Biochemist: The target is the serine/threonine-protein kinase RsbW from Sagittula, possibly just one domain of it, and the binder is a 66-residue minibinder.

Target sequence: MKAQCLDGDRLSIRTSLRSTPDAVSETLREVRVRLNDMPPLDCLDSTWEVIVAEVLNNIVEHAYDDSHTGEIDLTLLFGPTTMNAEFIDYGRAMPNGTLPCPRDADLDVPRADLPEGGFGWMLIHTLASHVEYRHDGGSNRLALELRLDTKS

Starting design: SRLLREAVRRLREVAARNPKARKVQHRSGFDIRLLRRHHEEPKLFALIYKEVERYIGYVEALERQQ

The predicted pose of the binder on its target:
């Protein structure tokens, strides 16, 4: 894991992890330790951990077959007011090459099937201020922006 | 809280009977960490609780149309 402090109040994290539940848990713990060592980032609520866990767990469950694991390239940029995250994997694309659950459309009259990914994607769209996805040439890229808040 | 644990249990029950919802809440360790932090972050967990209720309502509405 490459972690770089910028201007005393920003943190850049770049890492690669295997697409497994244990690797997700370990990566989240390592990020949490680095945030705890860096005021004022030690006062953040857990929203970043929830949303990053949801995205990583969706990749673990979707992108690679049960018999094969792959790599996930994670970039986290903690700024003064926002976190930006980028998730790159090399597994199966999302169905139709699109995010399963646009925040504004999926909560209306239930005339359509459940969104792909279900509750996880609904939560991601609720928590993030911006989400984008692209499948290109054998790789998937998901990018999101999260407004940061402090613990109450 | 008991409310959040009950909501998670209801969410798992809905997922068990609906194949498209089955991907919910089977992540390693995630549910336990949510429960342990609920008392420290009441605003965040109130929002998560509302999203769980909304999702359950959505799934139940779809089931009524089938």
């Amino acid at each position: 894991m490459k972690a770089q402090c910028l201007d005393g109040d920003r943190l850049s994290i770049r890492t690669s992890l295997r697409s497994t539940p244990d690797a997700v848990s370990e990566t989240l713990r390592e990020v949490r330790v680095r945030l705890n060592d860096m005021p004022p980032l030690d006062c953040l609520d857990s929203t970043w951990e929830v949303i990053v866990a949801e995205v990583l767990n969706n990749i673990v469950e979707h992108a690679y077959d049960d018999s094969h694991t792959g790599e996930i390239d994670l970039t986290l940029l903690f700024g003064p007011t926002t976190m930006n995250a980028e998730f790159i994997d090399y597994g199966r694309a999302m169905p139709n090459g699109t995010l399963p659950c646009p925040r504004d459309a999926d909560l209306d009259v239930p005339r359509a099937d459940l969104p792909e990914g279900g509750f996880g994607w609904m939560l991601i769209h609720t928590l993030a201020s911006h989400v984008e996805y692209r499948h290109d040439g054998g790789s998937n890229r998901l990018a999101l922006e999260l407004r940061l808040d402090t613990k109450s | 809280s008991r409310l959040l644990r009950e909501a998670v249990r209801r969410l798992r029950e809905v997922a068990a009977r609906n194949p498209k919802a089955r991907k919910v809440q089977h992540r390693s360790g995630f549910d336990i960490r949510l429960l342990r932090r609920h008392h420290e972050e009441p605003k965040l967990f109130a929002l998560i609780y509302k999203e769980v209720e909304r999702y359950i309502g959505y799934v139940e509405a779809l089931e009524r149309q089938q």

What does the site look like?

Structural biologist: It combines a helical surface, including the target's V50, E54, N57 and L123, with a long loop carrying L114 and F119. The binder starts with I48 against V50, Y55 against L114 and F119, and E41 hydrogen-bonded to S46. Every structure and every effect on binding here is computed, not measured.

Biochemist: What does L to I at position 34, in the binder's second helix, do?

Structural biologist: Predicted binding is essentially unchanged. Leucine grazes the target's V50, and isoleucine grazes E49, V50 and A53. The binder's H38 gains a hydrogen bond to S46, but the starting sequence remains the working design.

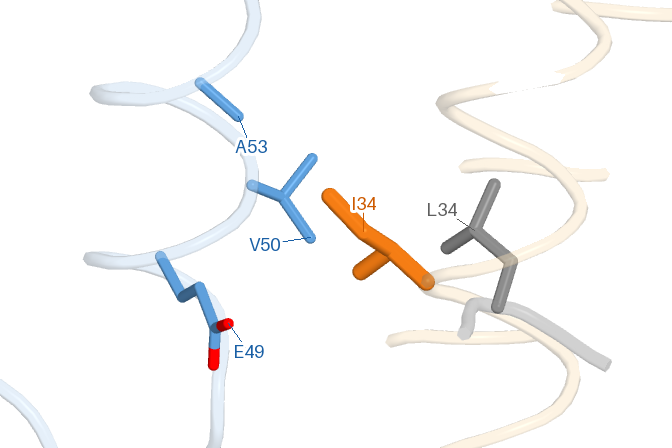
L to I at position 34 near the target's E49, V50 and A53, with the old side chain gray, the new one orange and target residues blue. In every panel, a dashed line is a polar contact in that particular model; a bond that most other predictions lack is treated as absent in the text.

Biochemist: And next door, R to Q at position 33?

Structural biologist: That makes no real difference to predicted binding, and is not kept. Arginine only brushes the target's S25, while glutamine has no stable contact, though the binder's L34 now rests on V50. The positive charge seems dispensable.

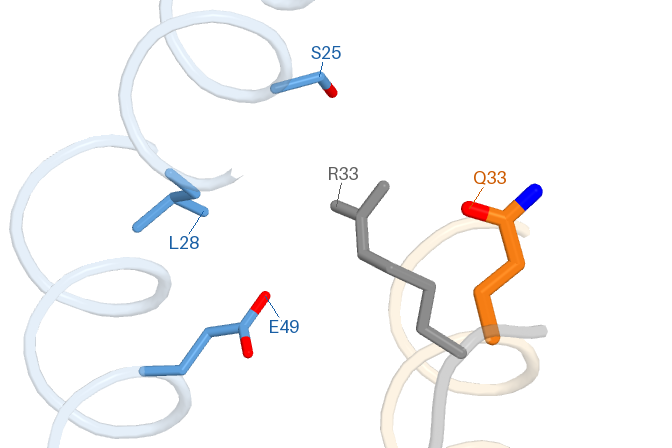
R to Q at position 33, with the target's S25, L28 and E49.

Biochemist: In the third helix, what about L to S at position 47?

Structural biologist: The variant is predicted to bind about as well, so the working design stands. Leucine lightly touches the target's T126 and L127, and the small, polar serine loses touch with them. That marginal contact apparently contributes little.

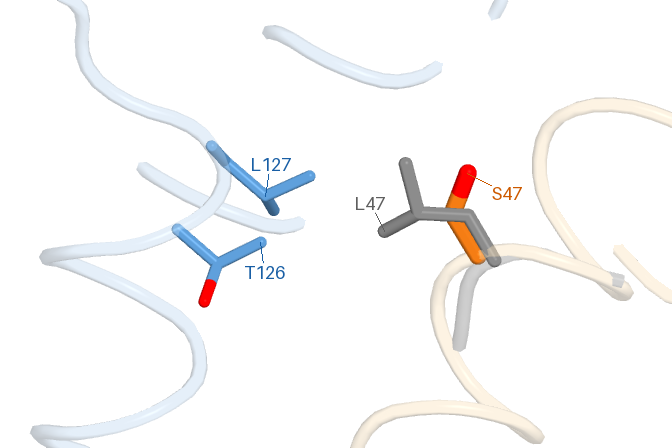
L to S at position 47, with the target's T126 and L127.

Biochemist: How does K to L at position 43, in the same helix, fare?

Structural biologist: It is predicted to weaken binding greatly, and is dropped. Lysine just reaches the target's terminal S152, and with leucine the binder cannot be placed reliably. So faint a contact doesn't explain the loss, though an exposed position may favor a charged side chain.

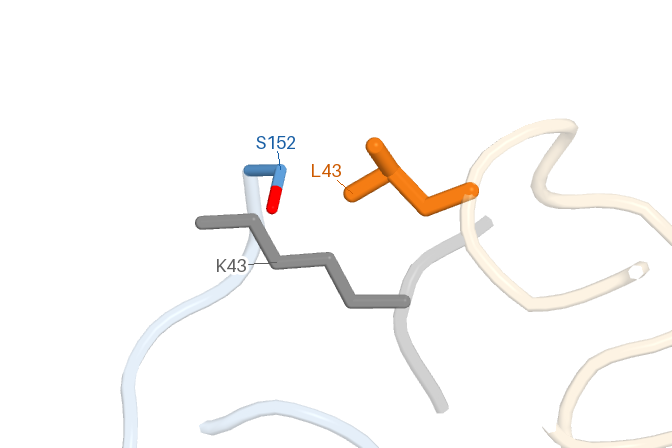
K to L at position 43 near the target's S152, with the variant laid onto the earlier design's pose.

Biochemist: What happens with two loop substitutions, A to R at position 21 and E to G at position 40?

Structural biologist: Together they are predicted to strengthen binding, and both enter the working design. Alanine skims the target's L114, whereas arginine skims P115 and E116. Position 40 makes no lasting contact either way. Elsewhere, the binder's F30 gains packing against L123, and H38 hydrogen-bonds to S46. Adding a positive charge and removing a negative one may suit this acidic site, but neither substitution can be credited alone.

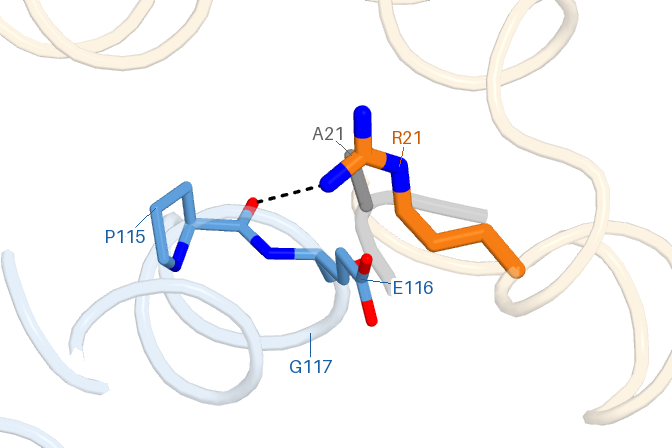
A to R at position 21 beside the target's P115, E116 and G117, with the old binder laid onto the new pose.

Biochemist: And N to Q at position 18, also in a loop?

Structural biologist: That gives a poorer predicted binder, so asparagine stays. It has no persistent target contact, and the longer glutamine just reaches the target's L114. The contacts offer no explanation; perhaps asparagine better supports the loop's shape.

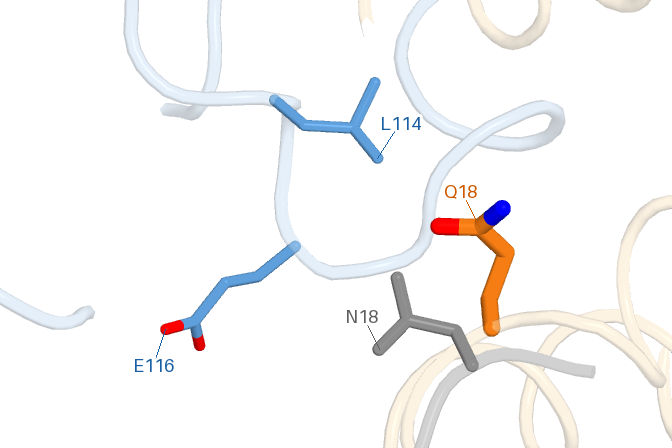
N to Q at position 18, with the target's L114 and E116.

Biochemist: Suppose the third helix takes L to E at position 47 and E to D at position 51.

Structural biologist: The pair is predicted to weaken binding sharply, and is set aside. In the working design, L47 lies against the target's L127, while E51 packs against F119, L123 and T126 and hydrogen-bonds to T126. The variant has no dependable docked position. A new charge beside a hydrophobic patch could be costly, as could aspartate's shorter reach, but the effects can't be separated.

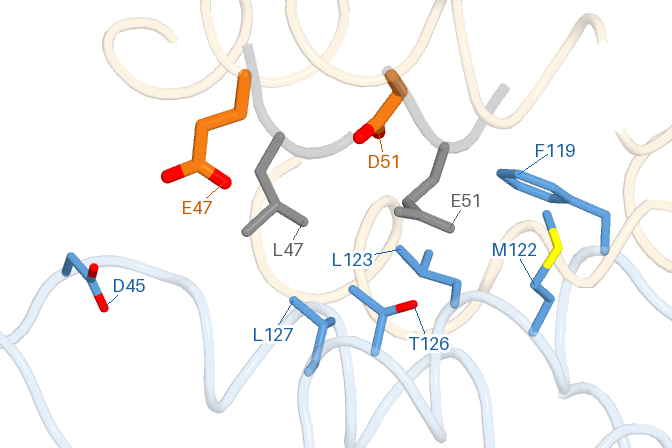
L to E at position 47 and E to D at position 51 near the target's F119, L123, T126 and L127, with the variant laid onto the earlier design's pose.

Biochemist: Further along that helix, what of Y to M at position 58?

Structural biologist: Predicted binding holds level, and tyrosine is retained. Its ring sits against the target's P115, while methionine settles against L114 and M122, and the binder's V24 picks up E116 and G117. One set of packing contacts seems to substitute for another.

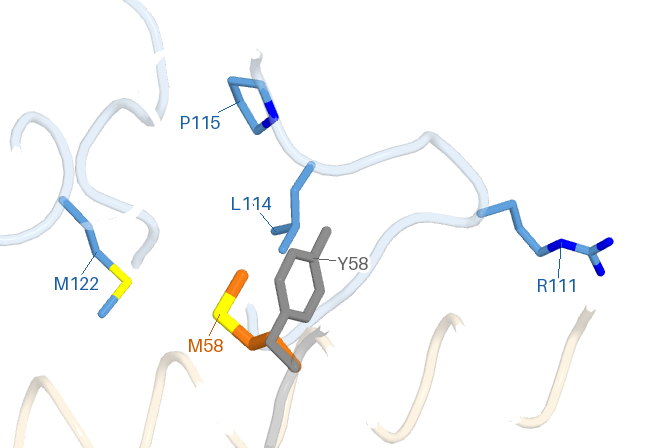
Y to M at position 58, with the target's R111, L114, P115 and M122.

Biochemist: What about F to H at position 30, in the second helix?

Structural biologist: This is a much better predicted binder, and it becomes the working design. Phenylalanine packs against the target's hydrophobic V50, F119 and L123. Histidine instead lies against A53 and N57 and hydrogen-bonds to E54, and the whole pose shifts. The binder's R27 now meets F119, H38 meets V50 and K23 meets E116, while L11 leaves F119, L47 eases off L127 and H38 loses its hydrogen bond to S46. A compact polar ring plausibly suits E54 and N57, although the repositioning may matter as much.

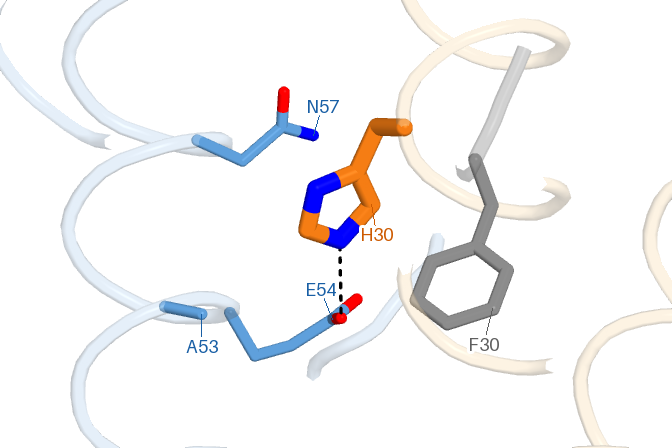
F to H at position 30 beside the target's A53, E54 and N57, with the old binder laid onto the new pose.

Biochemist: On that background, how does R to I at position 33 do?

Structural biologist: Predicted binding is far weaker, so arginine stays. It only glances off the target's P21 and S25, yet isoleucine leaves no trustworthy pose. Since glutamine was tolerated in the starting design, I infer a preference for a flexible polar side chain over a branched hydrophobic one.

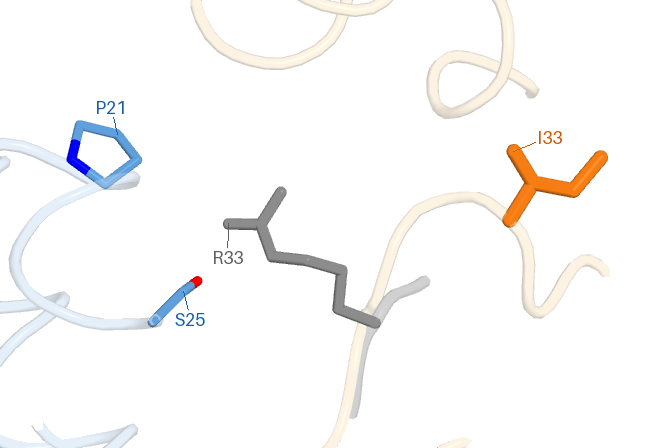
R to I at position 33 near the target's P21 and S25, with the variant laid onto the earlier design's pose.

Biochemist: And L to Y at position 62, late in the third helix?

Structural biologist: It is neither a better nor a poorer predicted binder, and isn't carried forward. Leucine contacts the target's A112, tyrosine contacts D113 and L114, and the binder's Y58 gains R111. This loop seems to accommodate the larger ring without rewarding it.

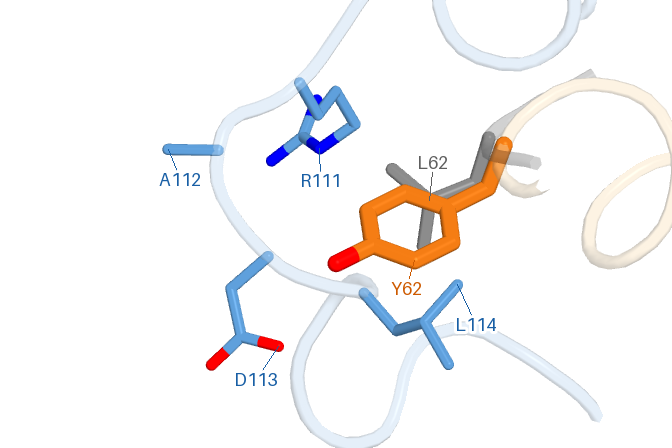
L to Y at position 62, with the target's R111, A112, D113 and L114.

Biochemist: What does K to G at position 20, in the loop before the second helix, do?

Structural biologist: It is predicted to strengthen binding, and joins the working design. Lysine formed a salt bridge with the target's D113 at the start, but by now has no regular contact, and neither does glycine. Nearby, the binder's R22 gains D65, and K23 moves from E116 to D113 and L114. Glycine's backbone freedom may let those neighbors settle better.

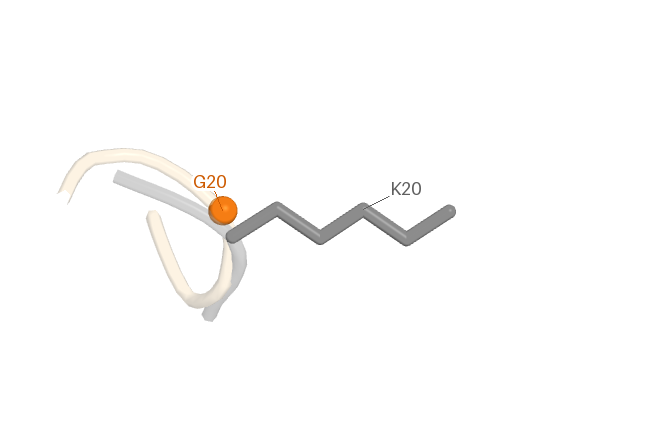
K to G at position 20, with no target residue close enough to be drawn.

Biochemist: Take H to Y at position 26 together with H to Y at position 30, both in the second helix.

Structural biologist: That variant is a far poorer predicted binder, so both histidines remain. H26 only brushes the target's N57, V60 and E61, whereas Y26 packs against P21, N57 and E61 and hydrogen-bonds to N57. Y30 still hydrogen-bonds to E54 and touches N57, but gives up A53. Meanwhile the binder's R22 loses D65 and D66, and K23 loses D113. The bulkier rings may displace those neighbors, though either could be responsible. A hydrogen bond to E54 is evidently no guarantee.

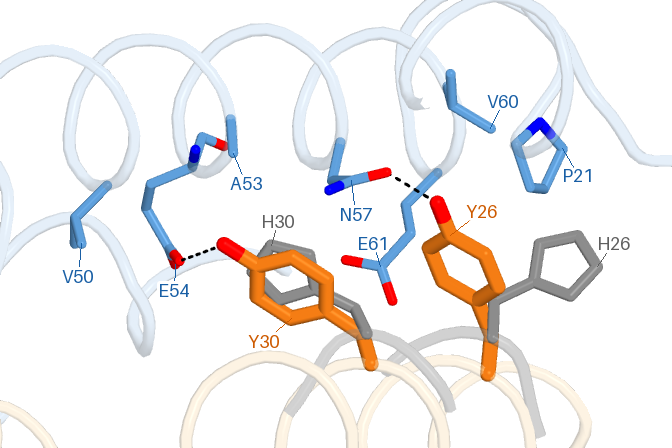
H to Y at positions 26 and 30, with target residues including P21, A53, E54, N57 and E61.

Biochemist: What about R to N at position 21?

Structural biologist: Predicted binding stays about the same, and arginine is kept. It skims the target's A112 and D113, asparagine skims only D113, and the binder's K23 loses its D113 contact. A positive charge at position 21 looks unnecessary in this design.

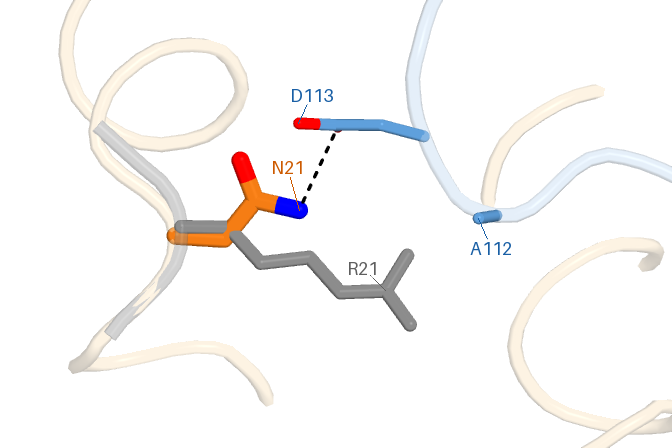
R to N at position 21, with the target's A112 and D113.

Biochemist: And H to F at position 30 combined with E to T at position 51?

Structural biologist: The combination is predicted to weaken binding, and is not adopted. Phenylalanine packs against the target's A53, E54 and N57 but cannot make histidine's hydrogen bond. Position 51 trades L123 for F119. The binder's L44 and L47 gain L127 and T126 respectively, while K23 loses D113 and L114, and R27 loses E61. The result fits the earlier preference for histidine, but threonine may contribute too.

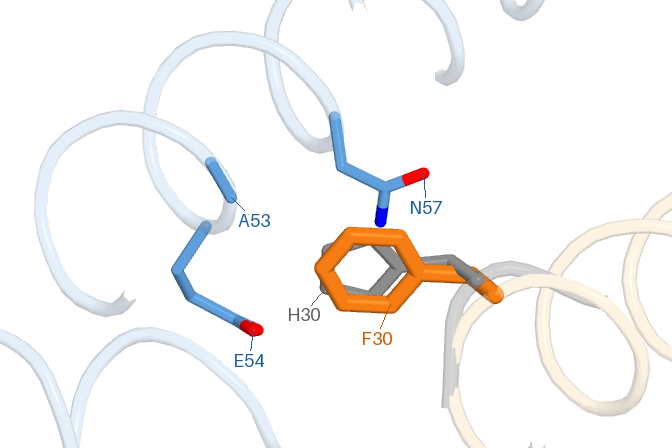
H to F at position 30, with the target's A53, E54 and N57.

Biochemist: How about L to Y at position 47?

Structural biologist: Predicted binding weakens severely, so leucine stays. It sits at the fringe of the target's L123, T126 and L127, and with tyrosine no convincing complex emerges. Serine was tolerated at the start, and glutamate appeared only in an unfavorable pair, so this spot may accept modest neutral side chains but not a bulky ring.

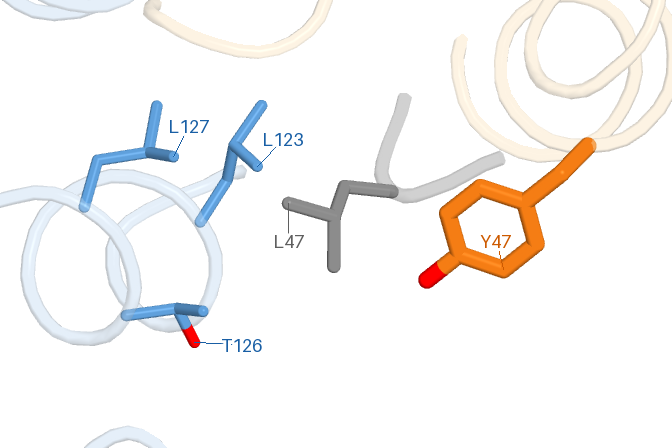
L to Y at position 47 near the target's L123, T126 and L127, with the variant laid onto the earlier design's pose.

Biochemist: Which design comes out best overall?

Structural biologist: The one with K to G at position 20, A to R at position 21, F to H at position 30 and E to G at position 40. It is a far better predicted binder than the start, with a confidently modelled interface.

Final design: SRLLREAVRRLREVAARNPGRRKVQHRSGHDIRLLRRHHGEPKLFALIYKEVERYIGYVEALERQQ

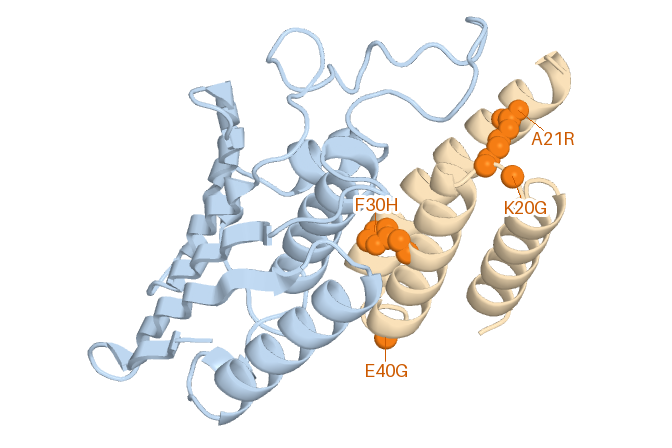
The whole final complex, with the target pale blue, the binder pale orange and side chains that differ from the start as orange spheres.

Biochemist: So what does this target want from a binder?

Structural biologist: The predictions favor histidine at binder position 30, hydrogen-bonded to the target's E54 and lying against A53 and N57. Around it, basic side chains meet acidic ones: the binder's R27 and R37 form salt bridges with E54 and E49, while R22 contacts D65 and D66, and K23 contacts D113. The binder's hydrophobic L34, L44 and I48 cover V50, Y55 and Y58 cover L114 and F119, and polar E41 and Q65 hydrogen-bond to S46 and the long loop's backbone. Most of those positions were never varied, so their roles rest on the modelled structure.

Away from direct contact, the predictions favor glycine at binder position 20 and asparagine at 18, while 21, 58 and 62 allow some latitude. They argue against hydrophobic replacements at 33 and 43 and a bulky ring at 47. They also disfavor, though only as pairs, tyrosines at 26 and 30, glutamate at 47 with aspartate at 51, and phenylalanine at 30 with threonine at 51.